Target, a DUF2778 domain-containing protein from Enterobacterales: MAHWTYRQSTGELFRDNKFIERGYSGVLTNKNNPDREQVRGMGPIPRGTWKIGSTGTGNGPLTITLIHIRGNSYARDMSTFRMHGEKRHGTPGFASAGCIIMGPRTRLLVSNDHGALLEVIR

Starting design, a 93-residue minibinder: QTPKEIKKLFILLWVMAEELKEKVPEDNPSYKKLAKLYDKLNKNDNKFLEIDDSNLEEKKEFVESIKKEFEKILKELGIDFEELLEEFREYIQ

Computed backbone of the complex, before any changes:
């Protein structure tokens, strides 16, 4: 089973240490800022171990639930974190309040790995 | 034909439209057609939340209509629909 890594500071996503895509997490000055991971509704997805959950359509096609396993989530609970696509309308770059934003081909790859771990690192 | 296969095709068409809308310049004559197609997919996601037999013929007709519209747009762009669809299917496994 693949092992995924997301780097908060760059928005880079890796699968088994292979670079896949550069997305983002968080909004405005909190976007991709590890020092803001505690800020509910603004900061990037917190560092720690997450699990790739089910895939649905709540935030557009291939909306993937991310389940917190280990680390400090700052009470930003498991139901608020997903991987999904960019805003369907409006200005690009403003689709995240903490969710990981990635393109459609990346989300297809991630969705194949339901149950795999996603390590969020600085 | 099955409800699962229809939902899968709907999702594929939806993400294909997402990618193309991102890549095709806004001043391209086909862009407005892509944006409208993507909007149709966005507005009808609720029909495909459940994998069940309810309204199966309506769902089939909708997906087939979207597919035909998409094929026309792709032809204008010089893109083979089946080739693009196969590229996306390679990501699903």
């Amino acid at each position: 089973m693949a092992h995924w890594t997301y780097r908060q500071s760059t928005g880079e996503l890796f699968r088994d240490n292979k670079f896949i895509e550069r997305g983002y997490s968080g909004v405005l000055t909190n976007k991709n800022n590890p020092d803001r991971e505690q800020v509910r509704g603004m900061g990037p997805i917190p560092r720690g171990t997450w699990k790739i959950g089910s895939t649905g359509t709540g935030n557009g096609p291939l909306t993937i639930t991310l389940i917190h396993i280990r680390g400090n989530s700052y009470a930003r609970d498991m139901s608020t974190f997903r991987m999904h696509g960019e805003k369907r309308h409006g200005t690009p770059g403003f689709a995240s309040a903490g969710c990981i934003i990635m393109g459609p081909r990346t989300r297809l790859l991630v969705s194949n790995d339901h149950g795999a771990l996603l390590e969020v690192i600085r | 034909q099955t409800p699962k296969e229809i939902k899968k095709l709907f999702i594929l068409l939806w993400v294909m439209a997402e990618e193309l809308k991102e890549k095709v310049p806004e001043d391209n004559p086909s862009y407005k057609k892509l944006a409208k197609l993507y909007d149709k997919l966005n507005k009808n996601d609720n029909k495909f939340l459940e994998i069940d037999d309810s309204n199966l013929e309506e769902k089939k007709e909708f997906v087939e209509s979207i597919k035909k519209e998409f094929e026309k747009i792709l032809k204008e762009l010089g893109i083979d629909f089946e080739e693009l669809l196969e590229e996306f299917r390679e990501y699903i496994q």

The site combines a helical stretch of the target (P104, R105, R107, L108, L109, S111, N112) with neighboring loops (T57, G60, P61, L62 and G85, E86, R88, H89). Binder helix 1 lies across both parts, helix 2 meets target R88, and helix 4 and the C-terminal tail follow the helical stretch. All structures and binding effects here are model predictions, and experiments might show something different.

Trial 1. Y91W on the binder: predicted binding is down against the starting design. In helix 4, Y91 rests against target R105, L108 and L109, and its backbone hydrogen bonds to N112. Tryptophan keeps only the L108 contact, and binder I11 also comes away from target L62. The wider indole probably fits this spot poorly and unsettles the packing around it. Y91 stays.

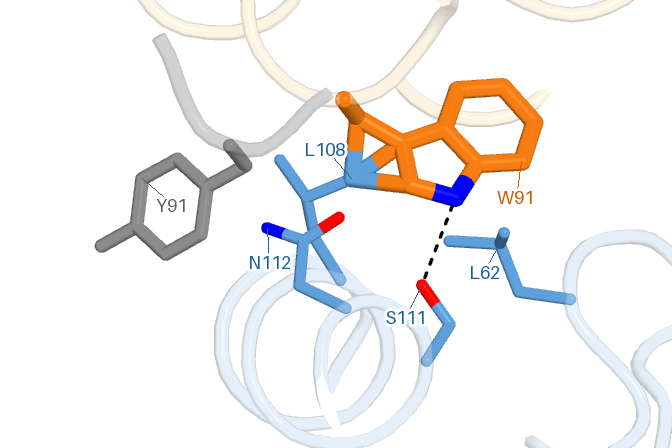
Y91W near target L62, L108, S111 and N112, with the old binder laid onto the new pose, the old side chain in gray, the new one in orange and target residues in blue. Dashes in these pictures mark polar contacts in a single prediction; the discussion ignores those that don't recur across predictions.

Trial 2. Looking at I92W, the predicted binding verdict is favorable. Position 92 lies in the binder's tail, where isoleucine leans on target L108. Tryptophan preserves that contact and adds a hydrogen bond to target S111. The indole offers both a broad nonpolar face and an NH donor, which likely suits a place where a leucine and a serine sit together. This design becomes the current lead.

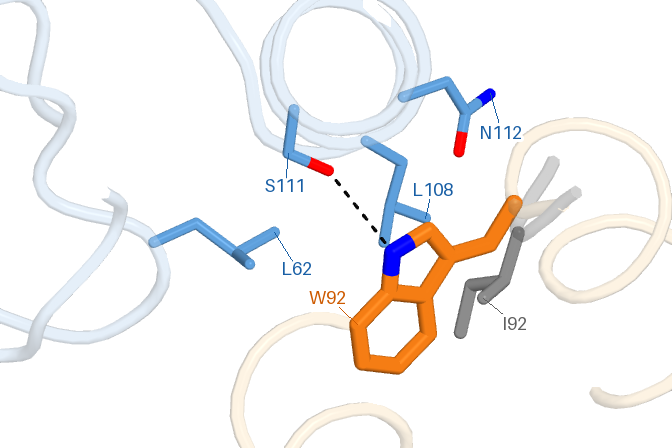
I92W with target L62, L108, S111 and N112.

Trial 3. Entry for W92L: relative to the current lead, predicted binding deteriorates. Leucine still covers target L108, but its side chain cannot hydrogen bond, and the link to S111 disappears. Isoleucine and leucine both trail tryptophan here, suggesting that a modest aliphatic contact leaves part of the site unused. W92 is retained.

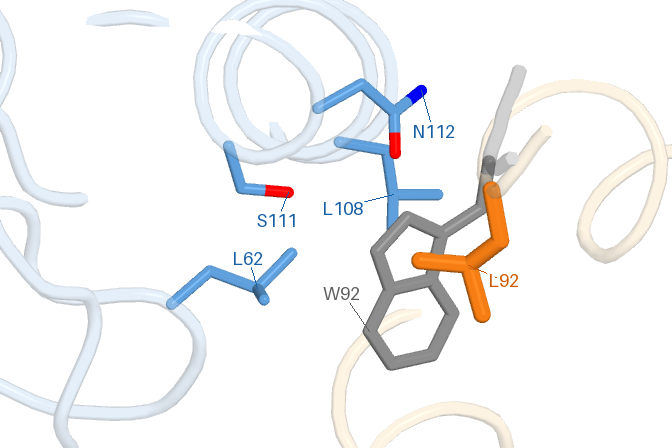
W92L with target L62, L108, S111 and N112.

Trial 4. If Y38L is introduced into the binder, binding is expected to weaken sharply. Y38, in helix 2, lies against target R88. The leucine variant cannot be placed on the target reliably, so its contacts are unknown. An aromatic ring can stack on arginine's flat, charged end in a way leucine cannot, which may explain the loss. The lead keeps Y38.

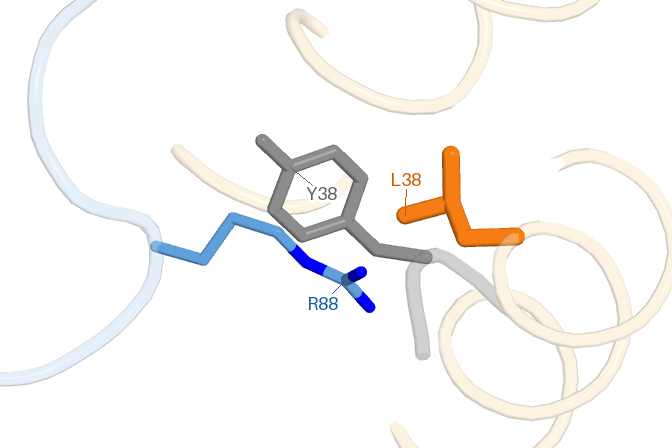
Y38L with target R88.

Trial 5. When D39N is introduced, the modelled complex is about as tight as before. Binder D39, in helix 2, only grazes target H89, and asparagine does the same. Removing the charge while keeping the shape seems to matter little at this edge of the interface. The change is not carried forward.

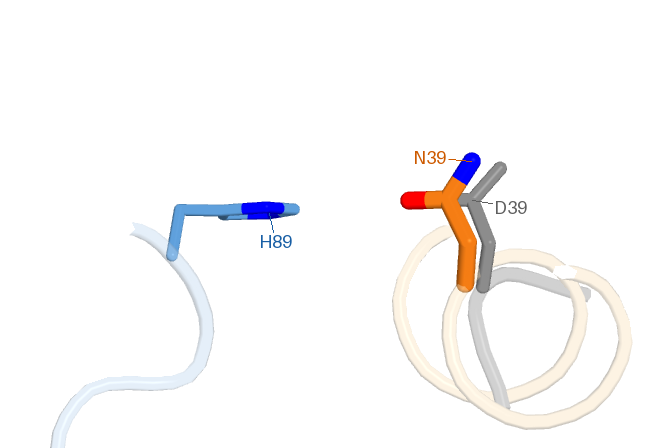
D39N with target H89.

Trial 6. Predicted affinity for the variant with E18F and D39L goes down steeply. In helix 1, E18 sits against target P104 and forms a salt bridge with R107, while D39 is marginal. No dependable binding arrangement emerges for the variant. Phenylalanine cannot make the salt bridge, so E18F is the likelier cause, though this pair alone cannot separate the effects. Neither change is kept.

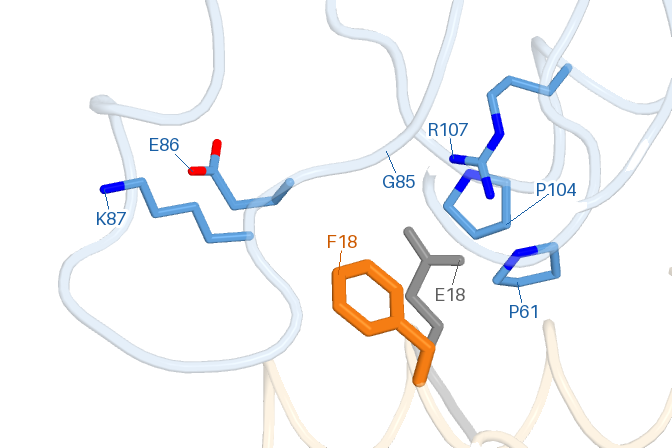
E18F with target P61, G85, E86, K87, P104 and R107, the variant laid onto the earlier design's pose.

Trial 7. Q93L on the binder: predicted binding is down against the current lead. The C-terminal glutamine hydrogen bonds to target N112 through its backbone. Leucine retains that bond and adds side-chain contact with N112. Elsewhere, however, binder W92 loses its hydrogen bond to S111, and binder L12 loses a contact that it makes with target L108 in the lead. The new packing apparently fails to repay those losses, and Q93 stays.

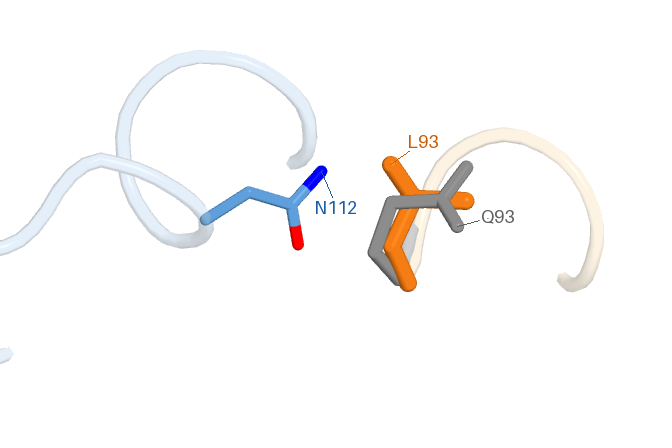
Q93L with target N112.

Trial 8. Looking at E18G with E87P, the predicted binding verdict is strongly unfavorable. Binder E18 pairs with target R107, and binder E87, in helix 4, pairs with target R105. The variant lacks both carboxylates and has no trustworthy placement on the target. Glycine and proline also tend to destabilize helices, so lost charge pairing and a disturbed fold are both plausible causes. Both glutamates remain in the lead.

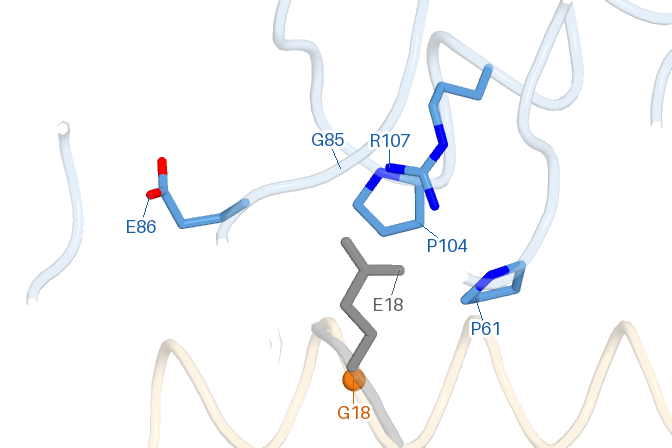
E18G with target P61, G85, E86, P104 and R107, the variant laid onto the earlier design's pose.

Trial 9. Entry for E18F alone: relative to the current lead, predicted binding deteriorates markedly. The binder docks differently, with F18 against target G60, P61 and K87 in place of the glutamate's partners, P104 and R107. The ring finds surface to cover, but that seems a poor substitute for the original packing and charge pair. E18F is thus enough to cause a large predicted loss without D39L, and it is set aside.

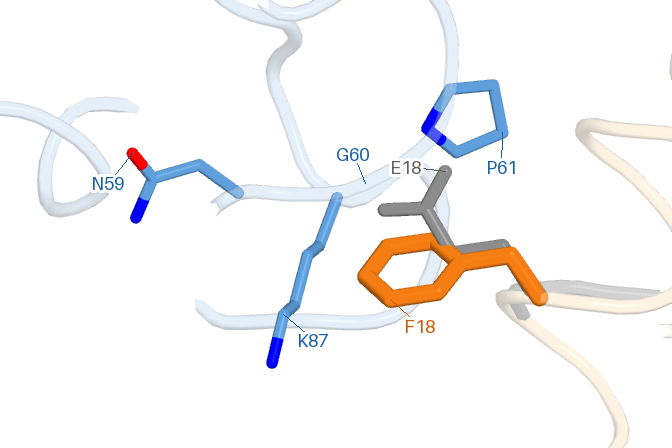
E18F with target N59, G60, P61 and K87, the old binder laid onto the new pose.

Trial 10. If W14Q and W92L are introduced together, binding is expected to weaken. In helix 1, W14 spans target T57, G60 and P61, whereas glutamine reaches only P61. L92 hardly meets target L108 and makes no bond to S111. Nearby, binder V15 shifts from target P61 and L62 toward R105 and L108, binder Y38 picks up P61, and binder L12 leaves L108. Since W92L already lowers predicted binding by itself, the share due to W14Q is unclear. The lead is unchanged.

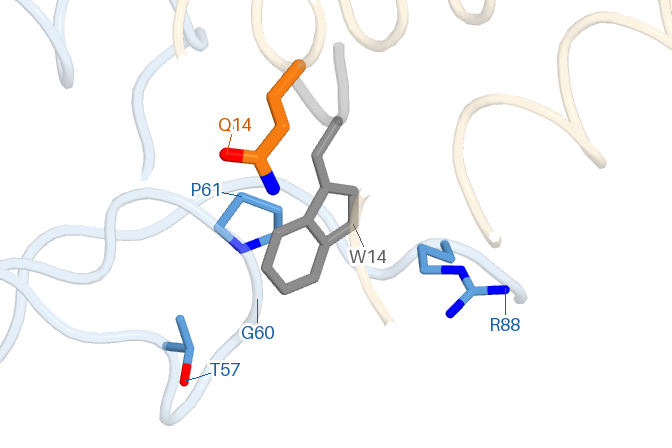
W14Q with target T57, G60, P61 and R88.

Trial 11. When D45N and F88H are introduced, the modelled complex is much weaker. Binder D45, in helix 2, merely brushes target T57, while F88, in helix 4, nestles against target R105 and L108. The variant's position on the target is too uncertain to read contacts from. Histidine is smaller and more polar than phenylalanine and may suit that surface poorly, but neither change is tested alone. Both are dropped.

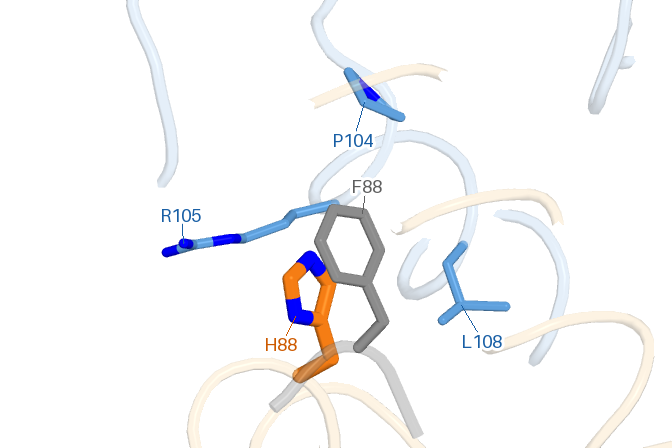
F88H with target P104, R105 and L108.

Trial 12. Predicted affinity for the W14L variant goes down sharply. Like glutamine, leucine holds on to target P61 but misses T57 and G60. Binder I11, L12 and V15 also lose their contacts with target L62, L108 and P61, respectively. Binder D45 and N46 now engage T57, by packing and a hydrogen bond, without rescuing the result. The indole's breadth probably helps seat helix 1 on this loop, where glycine leaves the backbone exposed. The contacts do not explain why leucine fares worse than the W14Q and W92L pair. W14 stays.

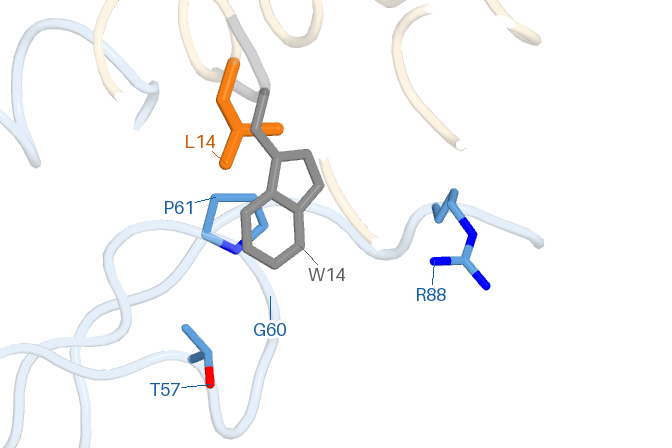
W14L with target T57, G60, P61 and R88.

Trial 13. L49F with Y91L on the binder: predicted binding is up against the current lead. In helix 2, L49 scarcely reaches target T57, and the larger phenylalanine settles against it. L91 keeps the tyrosine's contacts with target R105, L108 and L109 and its backbone hydrogen bond to N112, so those contacts do not require a ring. The gain could come from the added packing, a more comfortable fit at 91, or both. The two changes join W92 in the new lead.

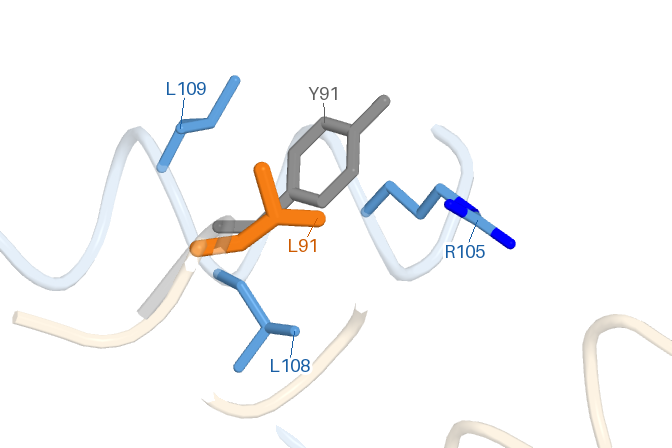
Y91L with target R105, L108 and L109.

Trial 14. Looking at W14M with E18D, the predicted binding verdict is heavily unfavorable. On the same face of helix 1, flexible methionine replaces the ring covering target T57, G60 and P61, and a shorter acid replaces the glutamate serving P104 and R107. No credible docked arrangement results. Either change could be responsible, and the lead takes neither.

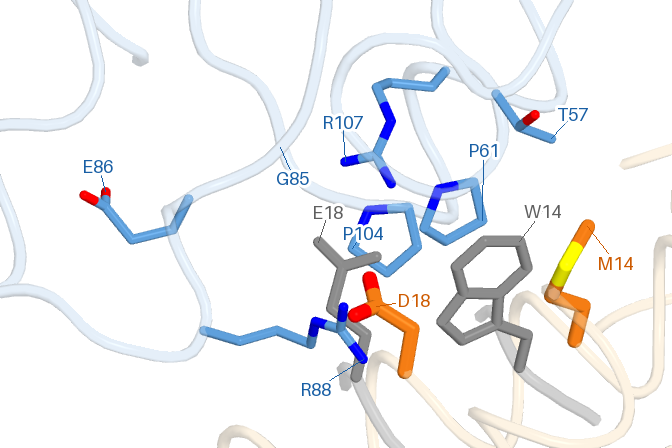
E18D and W14M with target T57, P61, G85, E86, R88, P104 and R107.

Trial 15. Entry for I11N with W92L: relative to the current lead, predicted binding deteriorates greatly. I11, in helix 1, makes a nonpolar contact with target L62, while asparagine leaves L62 and just skims T57. L92 stays on target L108 but lacks the S111 bond, and the backbone hydrogen bond to N112 passes from binder Q93 to L92. The drop exceeds that seen for W92L alone in an earlier lead, hinting that a polar residue at 11 adds a cost. Both changes are discarded.

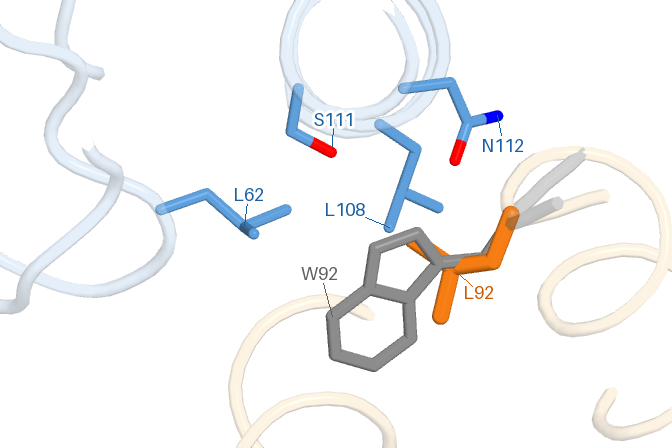
W92L with target L62, L108, S111 and N112.

Trial 16. If E18D alone is introduced into the binder, binding is expected to weaken substantially. Aspartate still forms the salt bridge with target R107 but, being one methylene shorter, no longer lies against P104. Charge alone therefore appears insufficient. Together with the phenylalanine and glycine variants, this suggests that position 18 needs glutamate's length as well as its carboxylate. E18 is retained.

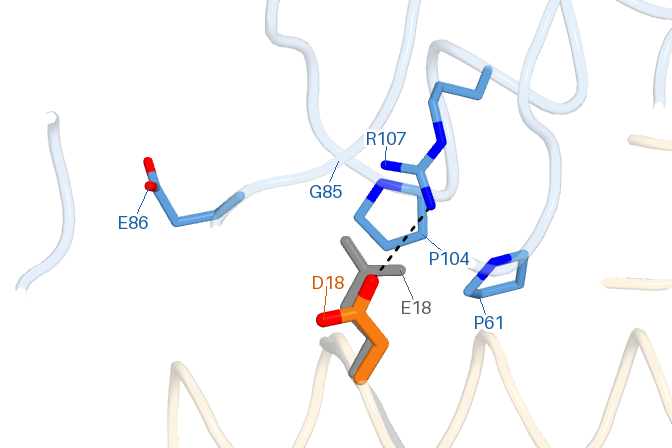
E18D with target P61, G85, E86, P104 and R107.

The best design overall comes from trial 13 and carries L49F, Y91L and I92W. Its predicted binding is far better than that of the starting design, and its interface is modelled with confidence.

Final design: QTPKEIKKLFILLWVMAEELKEKVPEDNPSYKKLAKLYDKLNKNDNKFFEIDDSNLEEKKEFVESIKKEFEKILKELGIDFEELLEEFRELWQ

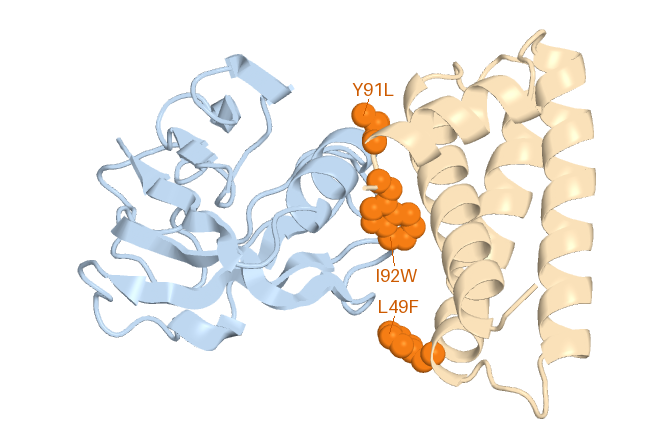
The whole final complex, with the target in pale blue, the binder in pale orange and side chains that differ from the start as orange spheres.

Against this target, the predictions favor a binder that covers both the loops and the helical stretch. On the loop side, they favor a broad tryptophan at binder position 14 over target T57, G60 and P61, flanked by nonpolar I11 and V15 at L62, and an aromatic Y38 against target R88. Position 18 is best served by glutamate, which both lies on target P104 and pairs with R107. Binder E19 and E87 supply negative charge to target R105, though neither is changed alone. Binder K23 puts a like charge near that arginine, with untested effect.

Around target L108, the predictions favor nonpolar side chains matched to their spaces: phenylalanine at binder position 88, leucine or tyrosine at 91, and tryptophan at 92, where it also hydrogen bonds to target S111. The backbones of binder residues 91 and 93 hold target N112. Phenylalanine at 49, against target T57, is favored in combination with L91, and peripheral position 39 accepts aspartate or asparagine.

The predictions argue against shrinking the aromatics at 14, 38 and 92, shortening or replacing E18, and placing tryptophan at 91 or leucine at 93. Less certainly, since the evidence comes from paired changes, they also discourage polar residues at 11 and 88 and proline at 87.